# Binder design against a DUF6894 domain: an antibody Fv and its edits

The target is a DUF6894 domain-containing protein from *Sphingomonas*.

Target sequence (its residues carry no prefix below): MPIYYFEIADANPAIPCVGENLPSLAAARCFALKYAGLLIRDQGEVFWGGEEWVMTVSDVNHLTMFTIMICSTDAPATLNLKMLI

Starting antibody Fv (H: heavy chain, L: light chain, each numbered sequentially from its first residue): VH: EVQLVESGPALVKPTQTLTLTCSFSGFSLSTSFVQISWIRQPPGKALEWLALINVYGGKTYITYSSSLKTRLTISKDTSKSQVVLTMTNMDPVDTATYYCARRLFSSEELAFLFELWGRGTLVTVSS VL: QPVLTQPPSASGTPGQRVTISCSGSSSNSGLSIDSWYQQVPGTAPKLLIYGADNRASGVPDRFSGSKSATSASLAISGLQSEDEADYYCAALYFRKGQLTVFGGGTKLTVL

Every structure and every binding outcome described here is computed; nothing has been measured.

## 1. H:L110→I/L:G30→R

This design joins H:L110→I in CDR-H3 to L:G30→R in CDR-L1. The predicted affinity of the variant, set against the starting design, comes out behind. In the start, H:L110 packs against K34 of the target, while L:G30 lies only loosely near D42. The model does not place either new side chain reliably, so the contacts cannot explain the result or divide it between the edits. Neither edit is kept.

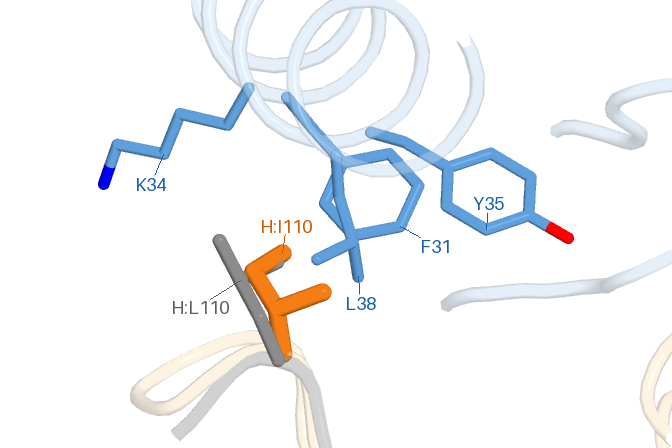
Close-up of H:L110→I near target residues F31, K34, Y35 and L38, with the old side chain gray, the new one orange and the target blue. Only one of the repeated predictions is pictured each time, with dashes for its possible hydrogen bonds; only those that persist from model to model count as bonds in the text.

## 2. H:F112→L/L:L31→F

Here H:F112→L in CDR-H3 meets L:L31→F in CDR-L1. The variant looks, by prediction, like a worse binder than the best design so far, which is still the start. H:F112 packs on V18, whereas L:L31 has no steady contact with the target. Leucine is smaller than phenylalanine and lacks its ring, so weaker packing on V18 may contribute. That is only an inference, because the variant's modelled pose is unreliable. Both edits are dropped.

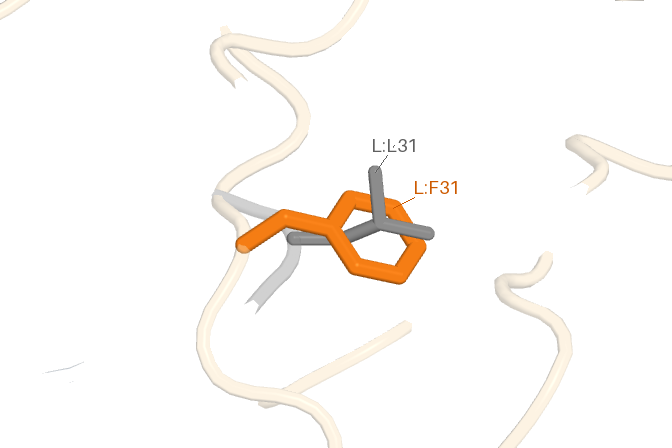
Close-up of L:L31→F, with no target residue close enough to be drawn.

## 3. H:G57→Y/H:Y61→V

Two CDR-H2 positions change together, H:G57→Y and H:Y61→V. If they are introduced, the predicted verdict for binding is no change. Y57 keeps the glycine's backbone H-bond to H62 and adds packing on that residue. At position 61, tyrosine's H-bond to E7 and packing on C17 give way to valine's packing on A14 and P16. A polar contact is thus exchanged for apolar ones, which may be why the result is level. The best design so far remains the start.

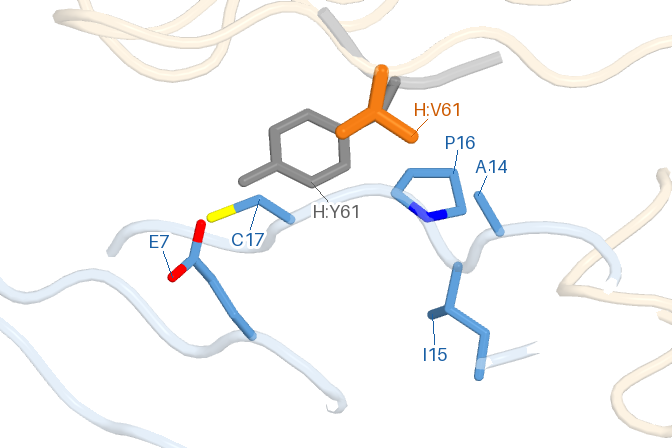
Close-up of H:Y61→V with target residues E7, A14, I15, P16 and C17.

## 4. H:L110→Q/H:F112→R

This design alters two apolar CDR-H3 residues, with H:L110→Q and H:F112→R. With both, the binder may well bind the target less avidly, according to the prediction. The original leucine packs on K34 and the original phenylalanine on V18. Glutamine is polar and arginine is charged, so both probably suit these packing roles poorly. The new side chains have no dependable modelled positions, however, and the two effects cannot be separated. Neither edit goes forward.

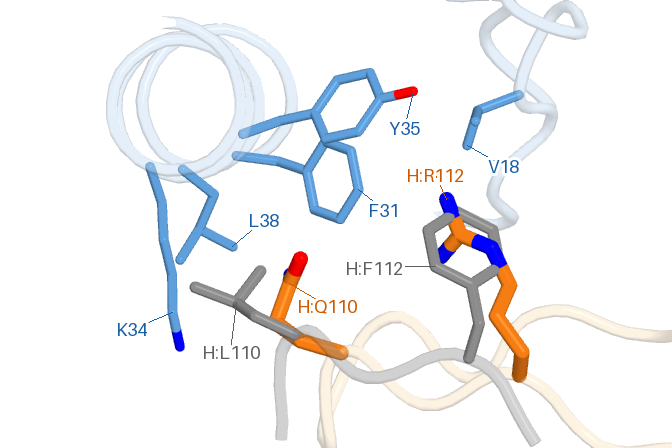
Close-up of H:L110→Q and H:F112→R with target residues V18, F31, K34, Y35 and L38.

## 5. H:F33→R/H:Y56→S

The edits are H:F33→R in CDR-H1 and H:Y56→S in CDR-H2. The affinity of the variant, set against the best design so far, is predicted to come out even. R33 gives up packing on I3, keeps G19 and forms a salt bridge with E20. S56 loses V18 but still touches Y5 and C17, and its side chain H-bonds to the backbone of C17. The new polar contacts may offset the lost packing. The start is retained.

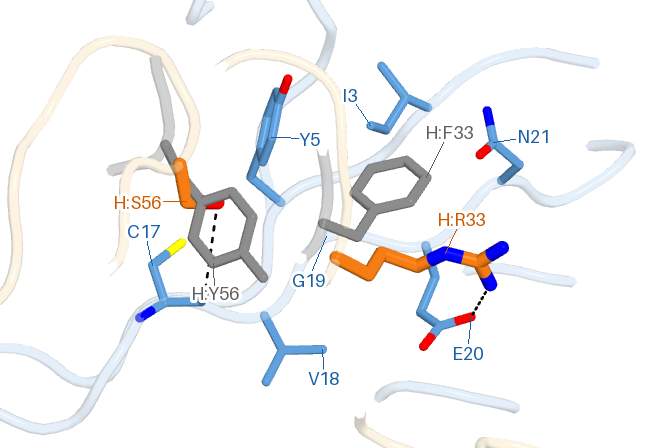
Close-up of H:Y56→S and H:F33→R with target residues I3, Y5, C17, V18, G19, E20 and N21.

## 6. H:L52→D/L:G30→L

This design pairs H:L52→D in CDR-H2 with L:G30→L in CDR-L1. The variant looks like neither a better nor a worse binder than the best design so far, as far as the prediction can tell. H:L52 originally packs on P16, and L:G30 sits loosely by D42. Aspartate would not be expected to replace leucine's apolar packing, yet no loss is predicted. With no trustworthy placement for either new residue, the contacts leave this unexplained. Neither edit is carried forward.

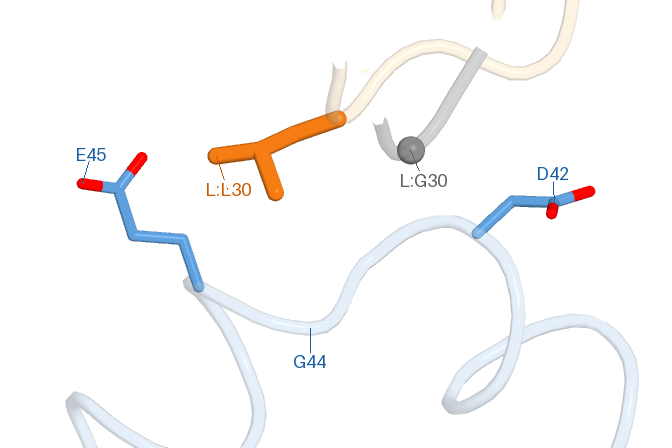
Close-up of L:G30→L with target residues D42, G44 and E45.

## 7. L:G97→K

A single edit, L:G97→K, changes CDR-L3. If it is introduced, the predicted verdict for binding is impairment. The glycine has only a marginal contact with P13. Lysine brings a long, charged side chain to a position that had none, and its bulk may be poorly tolerated there. The model offers no reliable pose to test that inference. The start remains the best design so far.

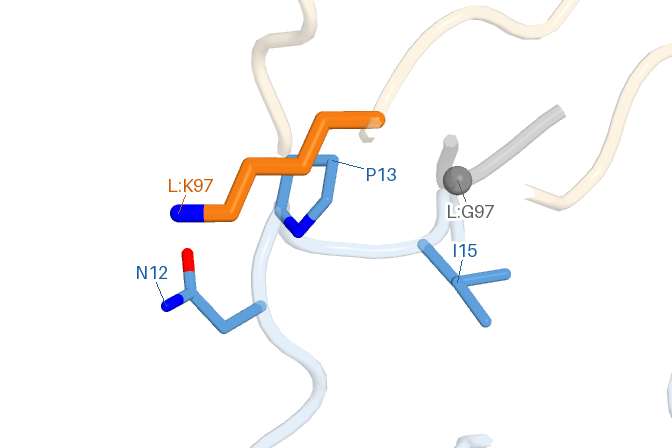
Close-up of L:G97→K, the variant laid onto the earlier design's pose, with target residues N12, P13 and I15.

## 8. L:S32→N

In CDR-L1, L:S32→N swaps one small polar residue for a slightly larger one. With this edit, the binder may well bind the target just as before, on the computed ranking. Both serine and asparagine lie only at the edge of L38 and R41. Elsewhere, the side chain of L:R95 loses its H-bond to the backbone of Q43. An exchange at so peripheral a contact plausibly matters little. The edit is not adopted.

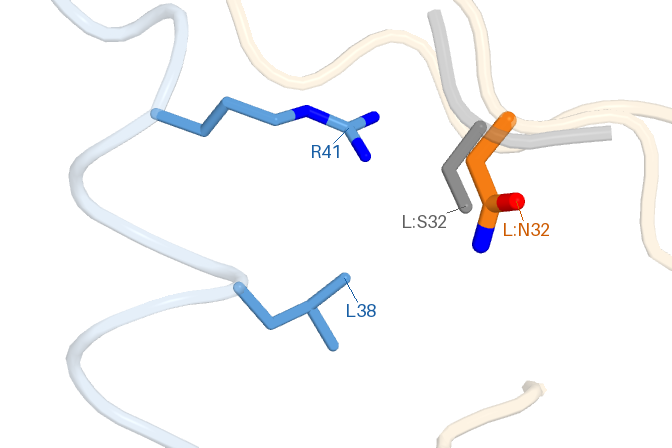
Close-up of L:S32→N with target residues L38 and R41.

## 9. H:L110→M/L:R95→G

This design combines H:L110→M in CDR-H3 with L:R95→G in CDR-L3. The predicted affinity of the variant, set against the best design so far, comes out ahead. M110 extends the packing on K34 to Y35 and L38. G95 forfeits the arginine's side-chain H-bonds to the backbones of D42 and Q43, while L:L92 now packs on L38. Methionine's long, apolar side chain probably helps, but the pair does not isolate its effect. Both edits are carried forward.

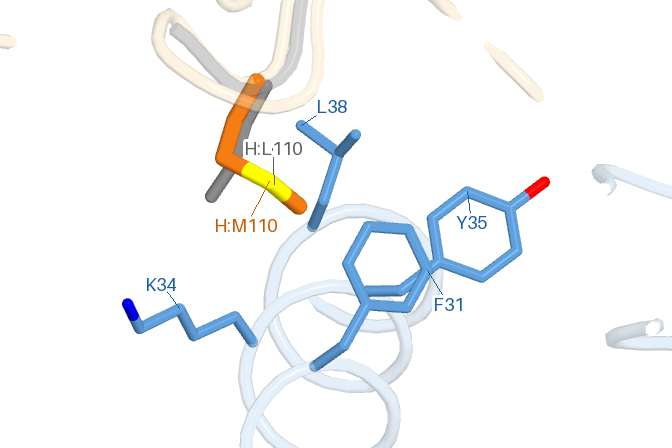
Close-up of H:L110→M with target residues F31, K34, Y35 and L38.

## 10. H:G57→R/L:K96→R

On the new best design, H:G57→R in CDR-H2 is joined by L:K96→R in CDR-L3. The variant looks, by prediction, like a worse binder than the best design so far. H:G57 makes a backbone H-bond to H62, and L:K96 lies loosely near E45. The second edit keeps the positive charge; the first adds charge and considerable bulk. The modelled pose is too uncertain to say which matters. Both edits are discarded.

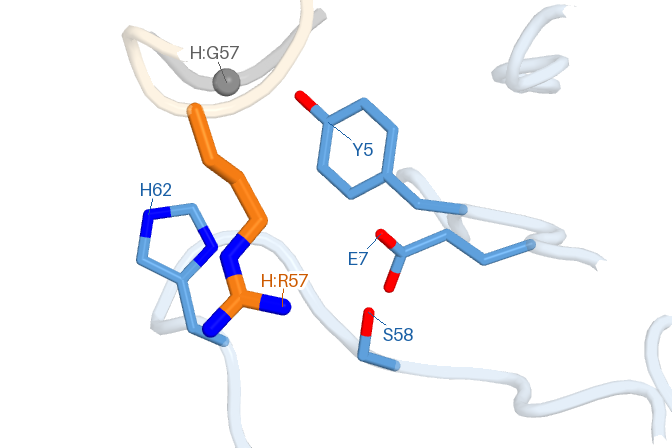
Close-up of H:G57→R with target residues Y5, E7, S58 and H62.

## 11. H:Y56→A/H:G57→R

Neighbouring CDR-H2 residues change here, H:Y56→A and H:G57→R. If they are introduced, the predicted verdict for binding is no change. A56 keeps packing on C17 but loses Y5. R57 packs on Y5 and H62, forms a salt bridge with E7, and H-bonds to S58 and H62. These gains may compensate for the smaller residue at 56. The best design so far keeps its tyrosine and glycine.

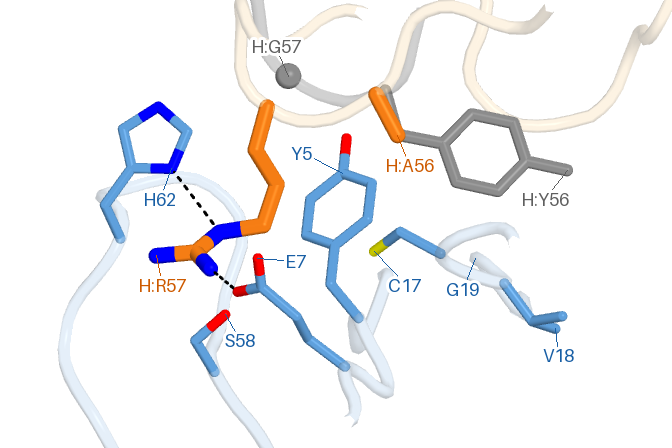
Close-up of H:G57→R and H:Y56→A with target residues Y5, E7, C17, V18, G19, S58 and H62.

## 12. H:G57→R/L:G97→K

This design replaces a glycine in each chain, with H:G57→R in CDR-H2 and L:G97→K in CDR-L3. With both, the binder may well bind the target less avidly, according to the prediction. H:G57 contributes a backbone H-bond to H62, and L:G97 lies just within reach of P13. Each edit puts a long, positively charged side chain where there was none, which may crowd the interface. No reliable pose supports a finer account. Neither edit is retained.

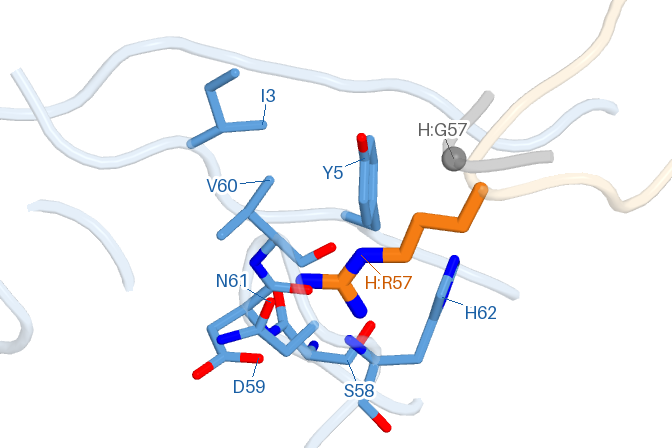
Close-up of H:G57→R, the variant laid onto the earlier design's pose, with target residues I3, Y5, S58, D59, V60, N61 and H62.

## 13. H:G57→R

The CDR-H2 edit H:G57→R now stands alone. The affinity of the variant, set against the best design so far, is predicted to come out behind. With H:Y56 intact, arginine at 57 is unfavourable by itself; alongside H:Y56→A it came out level. Perhaps the smaller alanine makes the bulk easier to accommodate, but the lone edit has no dependable pose to confirm this. The glycine stays.

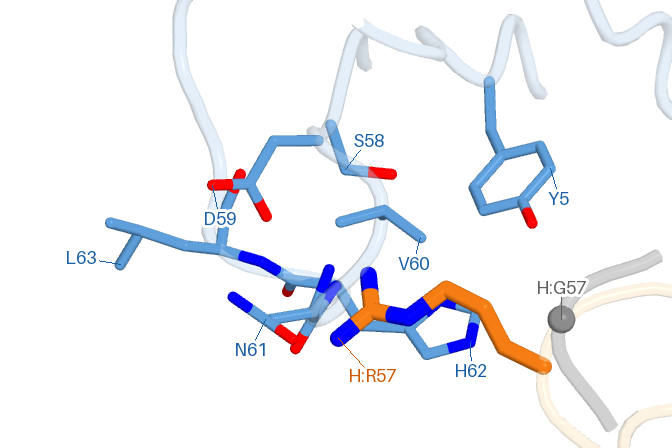
Close-up of H:G57→R, the variant laid onto the earlier design's pose, with target residues Y5, S58, D59, V60, N61, H62 and L63.

## 14. H:Y61→L

One CDR-H2 edit, H:Y61→L, is tested alone. The variant looks like a much better binder than the best design so far, on the computed ranking. Tyrosine's H-bond to E7 and its packing on E7 and C17 disappear; leucine packs instead on A14, I15 and P16. An apolar side chain probably suits this largely apolar patch better. H:S32 also gains a backbone H-bond to Y5. The edit is carried forward with M110 and G95.

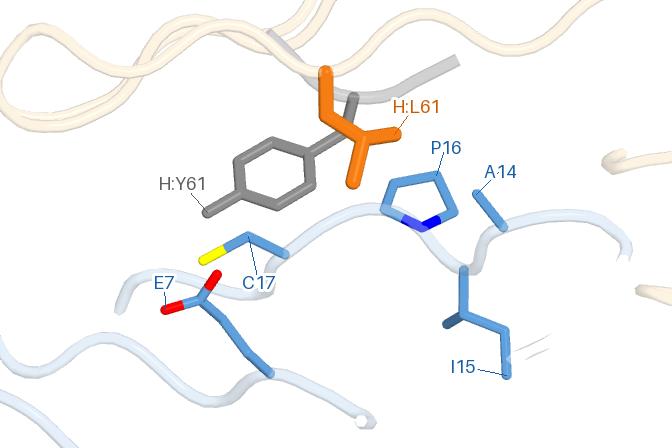
Close-up of H:Y61→L with target residues E7, A14, I15, P16 and C17.

## 15. H:F33→N/H:S107→R

This design joins H:F33→N in CDR-H1 to H:S107→R in CDR-H3. If they are introduced, the predicted verdict for binding is improvement. N33 trades phenylalanine's packing on I3, Y5, C17, V18 and G19 for a side-chain H-bond to the backbone of C17. R107 replaces serine's H-bond to E20 with a salt bridge and adds packing on L22. Opposite charges at E20 plausibly help, though the edits' shares are unknown. Both are carried forward.

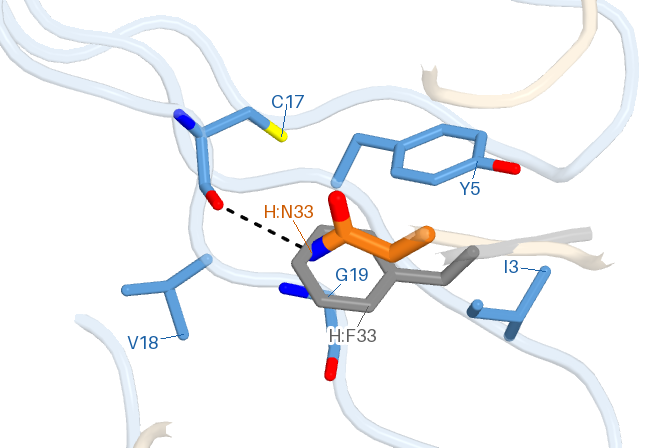
Close-up of H:F33→N with target residues I3, Y5, C17, V18 and G19.

## 16. H:G57→R

The edit H:G57→R returns on the updated best design. With it, the binder may well bind the target far less avidly, according to the prediction. R57 gains a salt bridge with E7, packing on Y5 and H62, and H-bonds to S58 and H62. Yet the glycine's backbone H-bond to Y5 is lost, as are those from H:S32 to Y5 and H:Y56 to H62. Arginine's bulk may disturb this network at a cost its new contacts do not repay. The edit is rejected.

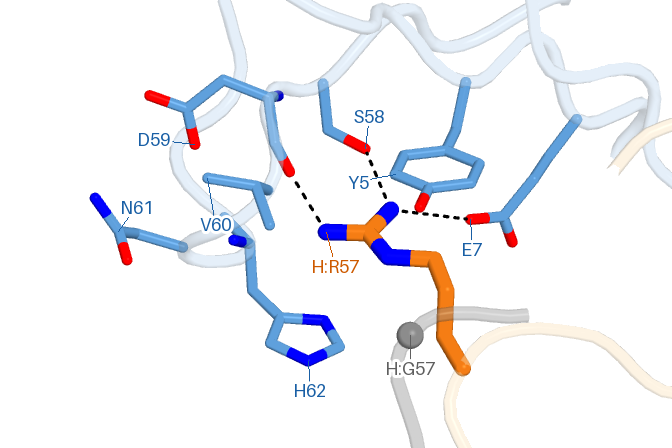
Close-up of H:G57→R with target residues Y5, E7, S58, D59, V60, N61 and H62.

## 17. H:Y56→V

The last design makes one CDR-H2 edit, H:Y56→V. The predicted affinity of the variant, set against the best design so far, comes out far behind. Tyrosine packs on Y5, E7, C17 and H62, H-bonds to E7 and makes a backbone H-bond to H62. Valine keeps only the packing on Y5 and C17. Its smaller side chain has no hydroxyl or ring, a likely reason for the loss. The tyrosine is kept.

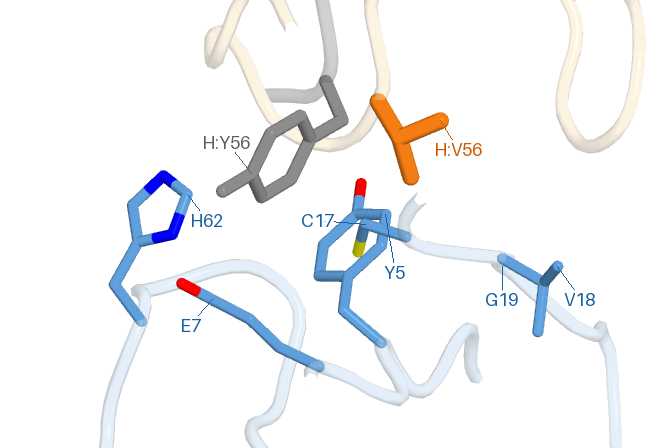
Close-up of H:Y56→V with target residues Y5, E7, C17, V18, G19 and H62.

## The final design

The overall best is the design from section 15, carrying H:F33→N, H:Y61→L, H:S107→R, H:L110→M and L:R95→G. It is predicted to bind far better than the start.

Final sequence: VH: EVQLVESGPALVKPTQTLTLTCSFSGFSLSTSNVQISWIRQPPGKALEWLALINVYGGKTLITYSSSLKTRLTISKDTSKSQVVLTMTNMDPVDTATYYCARRLFSREEMAFLFELWGRGTLVTVSS VL: QPVLTQPPSASGTPGQRVTISCSGSSSNSGLSIDSWYQQVPGTAPKLLIYGADNRASGVPDRFSGSKSATSASLAISGLQSEDEADYYCAALYFGKGQLTVFGGGTKLTVL

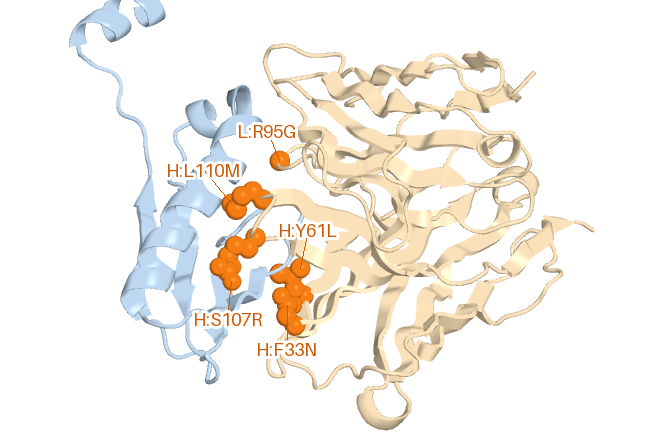
The whole final complex, with the target pale blue, the binder pale orange and the side chains that differ from the start shown as orange spheres.

## What this target wants from a binder

The predictions favor a heavy-chain-led interface. At H:61, an apolar leucine facing A14, I15 and P16 has the clearest support, since it was tested alone. Valine reached part of the same patch, but only alongside another edit and without a predicted gain.

H:56 favors tyrosine in the final design, where it combines packing with H-bonding around E7 and H62. Serine and alanine came out level in earlier paired designs, so the need for tyrosine may depend on its surroundings. Next to it, H:57 is best left as glycine: arginine alone is unfavourable in two backgrounds, even when modelled with a salt bridge to E7. An attractive new contact does not guarantee a better predicted binder.

In CDR-H3, long, flexible, apolar methionine at H:110 looks suitable beside F31, K34, Y35 and L38, and phenylalanine at H:112 is worth keeping against V18. Arginine at H:107 suits acidic E20, while asparagine at H:33 can reach the backbone of C17. All these lessons rest on paired edits and remain tentative.

The light chain plays a smaller part, chiefly through L:F94 on L39 and L:L99 on P16. Lysine at L:97 is best avoided, and losing the arginine at L:95 appears tolerable in the company of M110.